# Designing a minibinder for a YdhG-like domain

Target, a bacterial YdhG-like domain-containing protein: MTKTTTALKKSGSKEGKGGDTPSQLIDARINELSDWRGEMLARIRTLIKQADPEVVEEWKWRGVPVWEHAGILCTGETYKNVVKLTFAKGASLADPSGLFNSSLEGNTRRAIDIHEGDTIDDEALKALIRAAVALNLSVRATARPARSQKPKSA

Starting binder, 74 residues: QPTEAVQEFKEKYADRMGELPDAAETSLDEVESDREYFEVMLAAAKKARAETKSPKKIKEYAKIIAYLKKLLAQ

Predicted structure:
């Protein structure tokens, strides 16, 4: 009774635990993680969006935040002691700052394992995200026939 | 929220998650159920066990395989 009355405006507390959109589900995950992992996941999400304002957020594979632009860029999983950011095509990305530290034996994937107390180099992560976008776009362009933007018609 | 079964598996074996997905990397986009997820992880764990020479890792992967088989039998 008092709950319905005092909730004239929707309170966003636990009502978002199963939200409708992928972005809402990511919000809920971040809020549910009431420790350093939630803060780090929120930080990573912000950096991804800054590097790629066109990024699409998804929620896949039974509870994984996924960031996409012309294909999967990366995923952000949270474990007991680790936040793991996995790049789907990480093996094909230049990593000049040496961010990848996990899944190093993978054929295509590379990951960044972040532990409590770790910091992340904002500009290095953004550069890596931009490189992932460029790779996805390059793969998409190569899958189409070469453009004839300069035909030699008479 | 992720399903409890998937979250429990991930939490229990987090220290192996970076090693497990490589065998199943082409299936990442196509997993649409807990059952498919566990099937992908089971295949990955079997491959990882076959490829390692570490007795400690072989024993750990055997535990992971048994756990996944139990989940898939439900």
């Amino acid at each position: 009774m008092t709950k319905t009355t005092t909730a004239l405006k929707k309170s966003g507390s636990k009502e978002g635990k199963g939200g409708d959109t992928p972005s809402q589900l990511i919000d809920a995950r971040i809020n549910e993680l009431s420790d350093w992992r939630g803060e780090m996941l929120a930080r990573i999400r912000t950096l991804i969006k800054q590097a790629d304002p066109e990024v699409v957020e998804e929620w896949k594979w039974r509870g994984v935040p996924v960031w996409e632009h012309a294909g999967i860029l990366c995923t952000g999983e949270t474990y007991k002691n680790v936040v793991k950011l996995t790049f789907a095509k990480g093996a094909s990305l230049a990593d000049p700052s040496g961010l990848f530290n996990s899944s190093l034996e993978g054929n295509t994937r590379r990951a960044i394992d972040i532990h409590e107390g770790d910091t992340i180099d904002d500009e290095a992560l953004k550069a890596l995200i931009r490189a992932a976008v460029a790779l996805n776009l390059s793969v998409r362009a190569t899958a189409r026939p070469a453009r004839s933007q300069k035909p030699k018609s008479a | 929220q992720p399903t409890e079964a998937v979250q429990e598996f991930k939490e229990k074996y987090a220290d192996r998650m970076g090693e497990l997905p490589d065998a199943a990397e082409t299936s990442l986009d196509e997993v649409e159920s807990d059952r498919e997820y566990f099937e992908v992880m089971l295949a990955a764990a079997k491959k990882a066990r076959a490829e390692t020479k570490s007795p400690k890792k072989i024993k750990e992967y055997a535990k992971i395989i048994a756990y996944l088989k139990k989940l898939l039998a439900q």

The target site includes a loop bearing Trp61 and Arg62, a strand running from Glu77 to Tyr79 with Lys80 just beyond, a helix bearing Arg29, and the loop residues Glu105 and Arg109. All structures and outcomes here are computed predictions, plausible but never tested by experiment.

Each variant is built on the best design so far and compared with it. Edited residues belong to the binder, and the partners they touch belong to the target.

## Around Trp61, Arg62 and Arg109

Pro21, in the binder's first helix, only grazes Arg109. Is Pro21Ile worth synthesizing for tighter binding?

Very likely: predicted binding improves greatly, and the edit is kept. The binder shifts, and Ile21 packs against Trp61, while binder Val31 moves from Trp61 to Arg62. Isoleucine probably offers the indole ring a good nonpolar surface, and removing proline may also steady the helix.

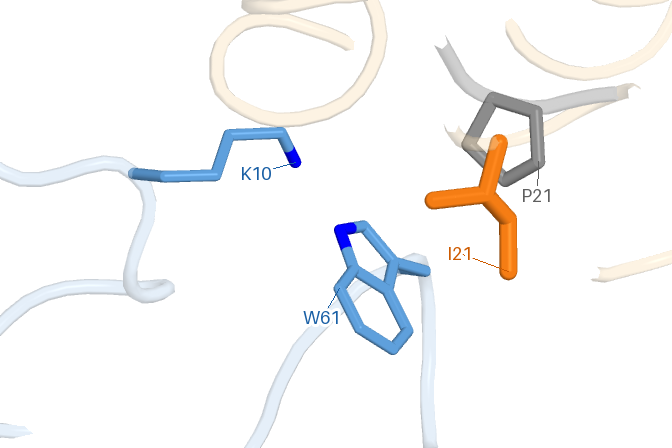
Pro21Ile near target Lys10 and Trp61, with the old binder laid onto the new pose, the old side chain gray, the new one orange and target residues blue. Dashes in these pictures mark polar contacts in a single prediction; the text counts only contacts that most of the models share.

Asp22 forms a salt bridge with Arg109. How does Asp22Tyr affect the thermodynamic favourability of binding?

It drops steeply in the model, and Asp22 stays. The variant has no reliable placement on the target. A bulky, neutral ring presumably cannot replace the charge pairing.

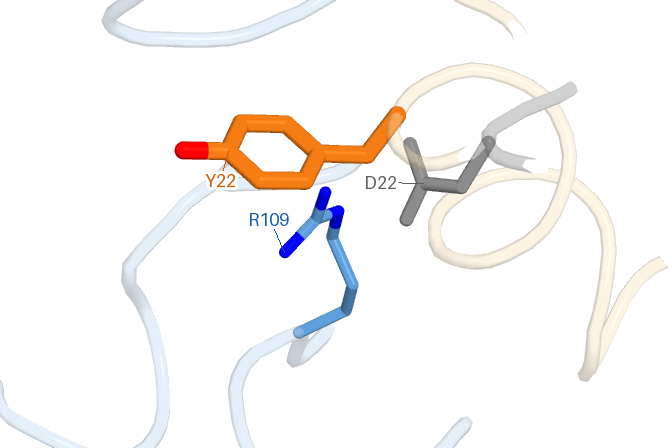
Asp22Tyr beside target Arg109.

Gly18 lightly brushes Arg109. What does Gly18Ser do to complex formation?

It is predicted to be disfavoured, so glycine remains. Ser18 rests against Arg109, and binder Lys10 trades its salt bridge with Glu77 for a hydrogen bond to the Trp61 backbone. Even a small side chain may crowd this spot.

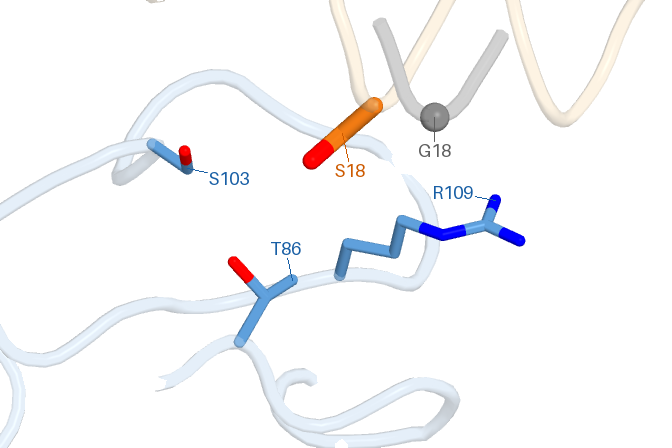
Gly18Ser with target Thr86, Ser103 and Arg109.

Asp29 makes only glancing contact with Trp61. Would Asp29Ser be worth making?

Probably not; predicted binding is about the same, and the edit is left out. Ser29 finds no lasting partner, and there seems to be little contact to lose at this stage.

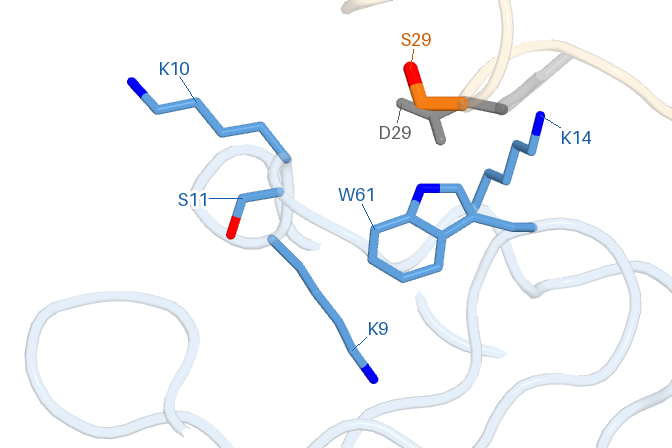
Asp29Ser with target Trp61, Lys9, Lys10 and Lys14.

Asp34, in the second helix, forms a salt bridge with Arg62. Does Asp34Arg make binding more or less favourable?

Less, by prediction, so Asp34 stays. Arg34 hardly reaches Arg62. Reversing the charge removes the bridge and probably adds repulsion.

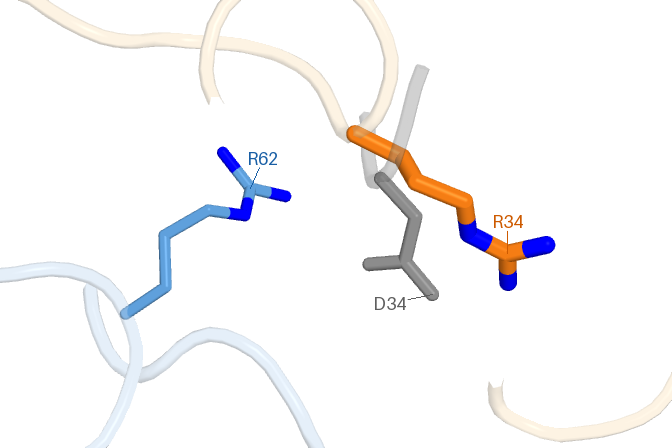
Asp34Arg beside target Arg62.

## Along the first helix

Ala14 lies against Tyr79, while Glu25 and Ser27 have no regular partners. How do Ala14His, Glu25Gln and Ser27Glu together affect complex formation?

It is predicted to be favoured, and all three are carried forward. His14 still packs on Tyr79, Gln25 now meets Trp61, and Glu27 stays free of the target. Binder Arg16 gains a salt bridge with Glu105, while binder Lys10 again leaves Glu77 for the Trp61 backbone. Fuller coverage of the aromatic rings may help, but no single edit can be credited.

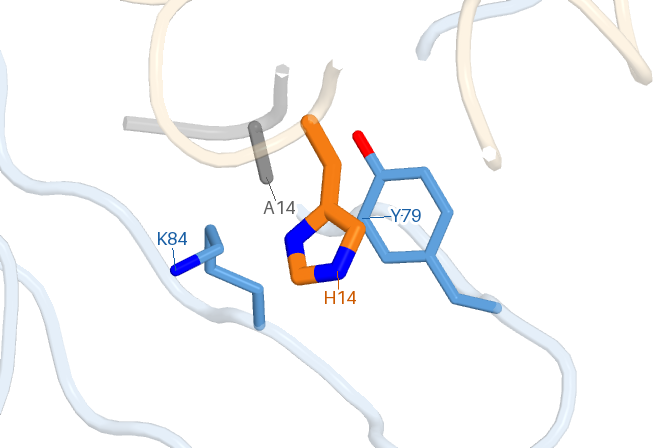
Ala14His with target Tyr79 and Lys84.

Ile21 packs against Trp61, Val31 against Arg62, and Glu30 has no steady partner. Is a variant with Ile21His, Glu30Lys and Val31Arg worth synthesizing?

Probably not; modelled binding hardly changes, and none is adopted. His21 keeps the Trp61 contact, while Lys30 and Arg31 hold nothing. A hydrogen bond that binder Asp29 now makes to Trp61 in the best design so far disappears. The edits may each be tolerated, or their effects may cancel.

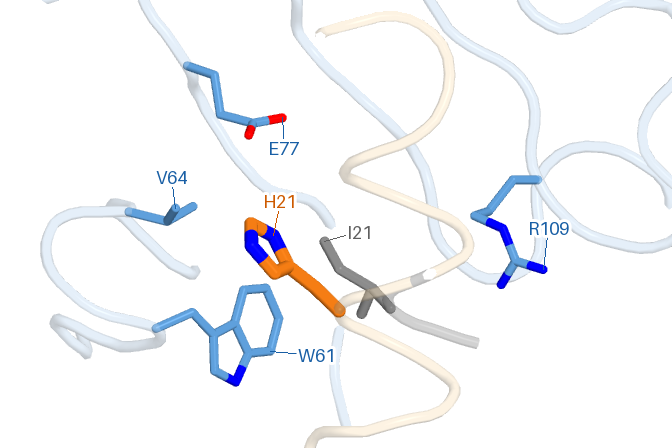
Ile21His with target Trp61, Val64, Glu77 and Arg109.

Glu11 packs against Tyr79 and Lys80 and hydrogen-bonds to the Lys80 backbone. What happens to the favourability of binding with Glu11Gln?

The model has it going down, so the edit is dropped. Gln11 makes the same contacts, which suggests that the negative charge near Lys80 is what matters.

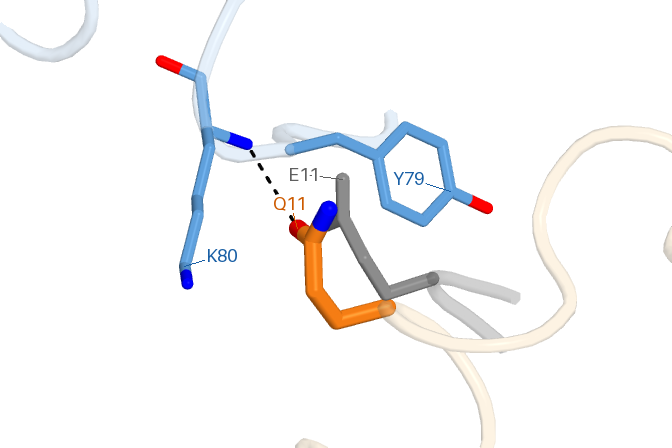
Glu11Gln with target Tyr79 and Lys80.

Gln7 currently has no stable contact, Ile21 lies against Trp61, and Asp29 hydrogen-bonds to Trp61. What do Gln7Arg, Ile21Val and Asp29His together mean for complex formation?

It is predicted to be strongly disfavoured, and all are discarded. Arg7 pairs with target Glu32 but sits close to the positive Arg29. Val21 stays on Trp61, His29 turns to Lys60, and binder Gln25 loses Trp61. Repulsion and a looser hold on the tryptophan could both contribute.

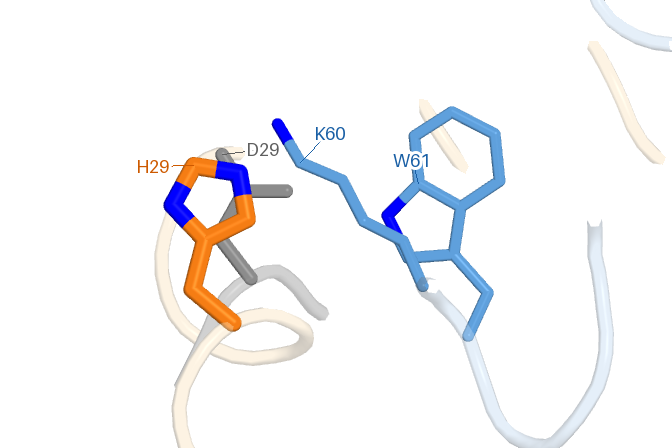
Asp29His with target Lys60 and Trp61.

Glu11 still lies against Tyr79 and Lys80, hydrogen-bonded to the latter's backbone. Is Glu11Asp worth making for tighter binding?

Yes, predicted binding improves, and the edit joins the best design so far. Asp11 preserves both the contacts and the charge. Binder Gln7 now hydrogen-bonds to target Arg29 and the Thr78 backbone, and binder Lys10 packs against Tyr79. The shorter acid may let the helix settle closer.

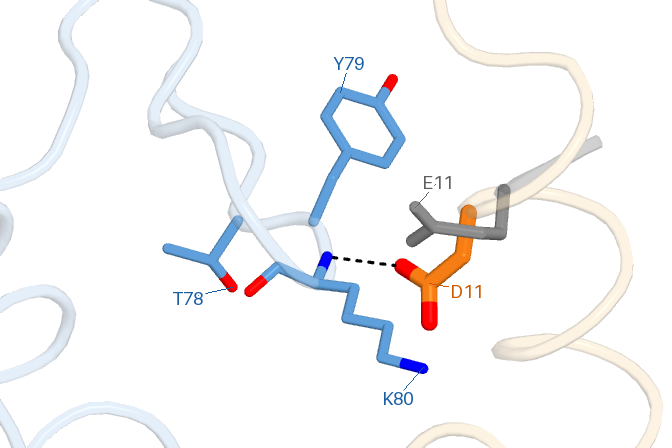
Glu11Asp with target Thr78, Tyr79 and Lys80.

## The N-terminus and the helix that follows

Pro2, in the binder's opening loop, rests on Gly63. How does Pro2Arg change the favourability of binding?

It is computed to fall sharply, so proline stays. Arg2 lands near target Arg29, which loses its hydrogen bond with binder Gln7. Repulsion between the arginines is a likely cause.

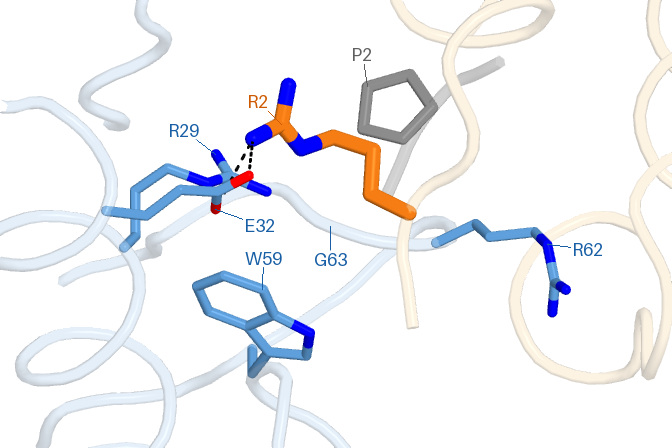
Pro2Arg with target Arg29, Glu32, Trp59, Arg62 and Gly63.

Asp11 contacts Tyr79 and Lys80, including the Lys80 backbone. What is the effect of Asp11Pro on complex formation?

It is predicted to be heavily disfavoured, and Asp11 remains. Pro11 retains only Tyr79, and the binder moves. Its His14 reaches Lys84 and Thr86, but its Gln7 and Lys10 lose their hydrogen bonds. Proline removes the charge and probably distorts the helix.

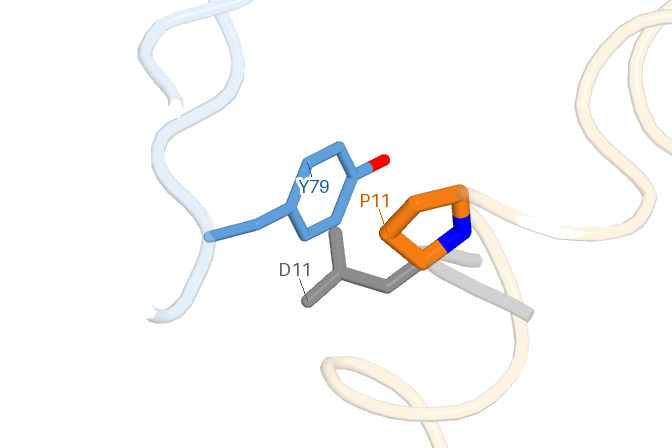
Asp11Pro beside target Tyr79, with the old binder laid onto the new pose.

Asp29 hydrogen-bonds to Trp61. Does Asp29Val merit synthesis?

No, it is expected to bind far worse and is set aside. Val29 only skims Lys60 and Trp61, binder Gln25 leaves Trp61, and binder Gln7 leaves target Arg29. The lost Asp29 hydrogen bond may not be the whole cause, since an earlier variant shed it at no net cost. Valine's branched, nonpolar side chain may also fit poorly here.

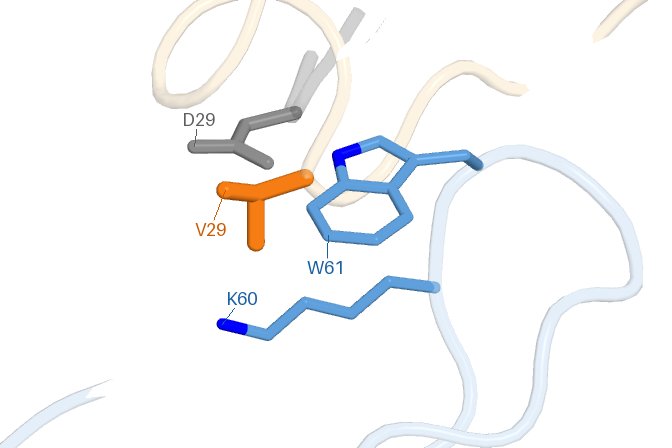
Asp29Val with target Lys60 and Trp61.

Gln1 hydrogen-bonds to the backbone of target Leu25 and packs against Ala28, Arg29 and Trp59. How does Gln1Phe affect the favourability of binding?

It declines in the prediction, so glutamine stays. Phe1 makes no lasting contact, and binder Gln7 loses target Arg29. The polar amide probably anchors this end of the chain in a way the ring cannot.

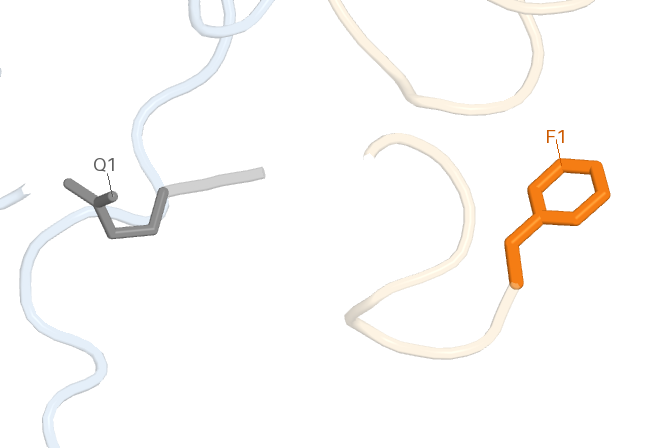
Gln1Phe, with the old binder laid onto the new pose and no target residue close enough to draw.

Met17 sits at the fringe of Glu77 and Tyr79. How does complex formation respond to Met17Phe?

It is predicted to be disfavoured, and the edit is not taken. Phe17 packs against Val64 and Glu77, but binder Lys10 loses a hydrogen bond to the Arg62 backbone. The rigid ring may gain its contacts at this neighbour's expense.

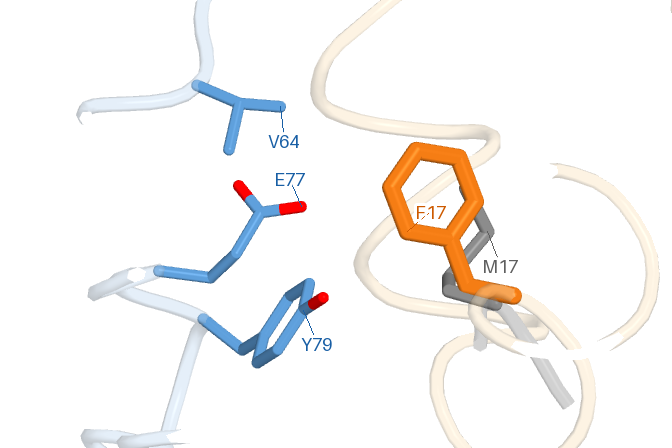
Met17Phe with target Val64, Glu77 and Tyr79.

Gln7 hydrogen-bonds to target Arg29 and the Thr78 backbone. Is Gln7Asp worth synthesizing?

No, predicted binding is much weaker, so Gln7 stays. Asp7 holds neither partner, binder Asp11 leaves Tyr79, and binder Gln25 leaves Trp61. Although its charge suits an arginine, aspartate is probably too short, and it lacks glutamine's hydrogen-bond donor.

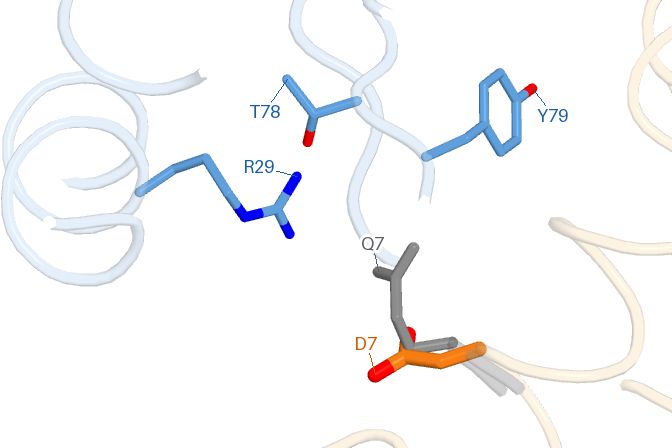
Gln7Asp with target Arg29, Thr78 and Tyr79.

## The target's helix and aromatic rings

Gln1 contacts target Leu25, Ala28, Arg29 and Trp59, Ile21 lies against Trp61, and Asp22 pairs with Arg109. How do Gln1Arg, Ile21Leu and Asp22Glu together alter the favourability of binding?

It goes down markedly in the model, and none is retained. Leu21 keeps Trp61 and Glu22 keeps the salt bridge, but Arg1 only brushes target Ala28, Glu32 and Trp59. Losing the N-terminal anchor is a plausible cause, though the edits cannot be separated.

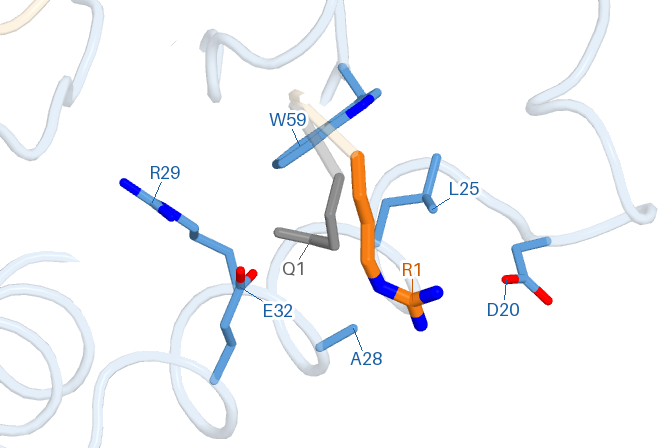
Gln1Arg with target Leu25, Ala28, Arg29, Glu32 and Trp59.

Leu28 packs against Trp61. What does Leu28Tyr do to complex formation?

It is predicted to be strongly disfavoured, so leucine stays. Tyr28 still meets Trp61, but the binder shifts, and its Gln7, Lys10 and Asp11 each lose a contact. The larger ring probably pushes the helix out of position.

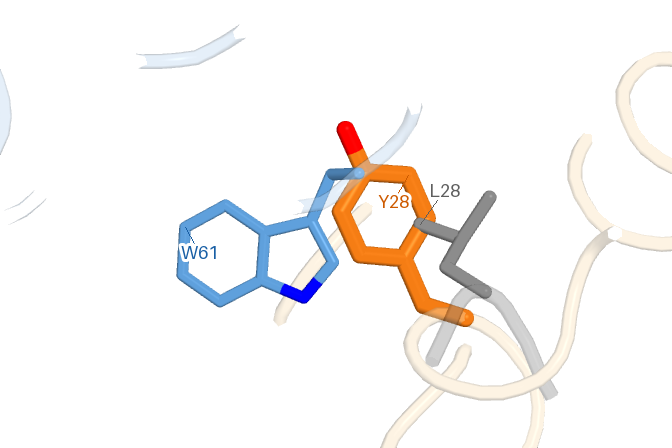
Leu28Tyr beside target Trp61.

Met17 lightly touches Glu77 and Tyr79. Is Met17Leu worth making?

Probably not; predicted binding is essentially unchanged, and methionine remains. Leu17 packs against Tyr79, apparently fitting where phenylalanine was disruptive but adding little.

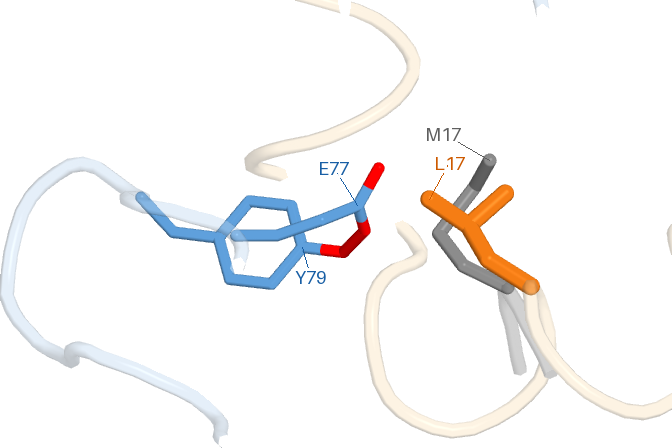
Met17Leu with target Glu77 and Tyr79.

## What the target wants

The best design overall carries Glu11Asp, Ala14His, Pro21Ile, Glu25Gln and Ser27Glu. Its interface is modelled with confidence, and it is predicted to bind far better than the starting binder.

Final sequence: QPTEAVQEFKDKYHDRMGELIDAAQTELDEVESDREYFEVMLAAAKKARAETKSPKKIKEYAKIIAYLKKLLAQ

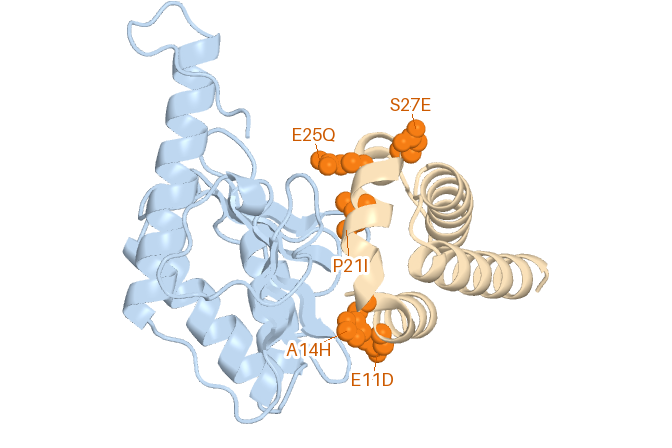
The whole final complex, with the target pale blue, the binder pale orange and side chains that differ from the start as orange spheres.

The predictions favour a helix that covers target Trp61 with medium-sized aliphatic side chains, Ile21 and Leu28, supported by the polar Gln25 and Asp29. Binder Lys10, Asp11 and His14 cover target Tyr79.

They also favour acids facing the target's positive residues: Asp22 at Arg109, Asp34 at Arg62, and position 11 at Lys80, where aspartate outdoes glutamate. Near the target's helix, they prefer the hydrogen-bonding amides of binder Gln1 and Gln7, with Pro2 between them. Binder position 18 appears best left as glycine.

The predictions argue against positive charge near target Arg29 or Arg62, aromatic rings at binder positions 1, 17, 22 and 28, proline at 11 or 21, and valine at 29. A new local contact often fails to pay when hydrogen bonds elsewhere along the helix are lost.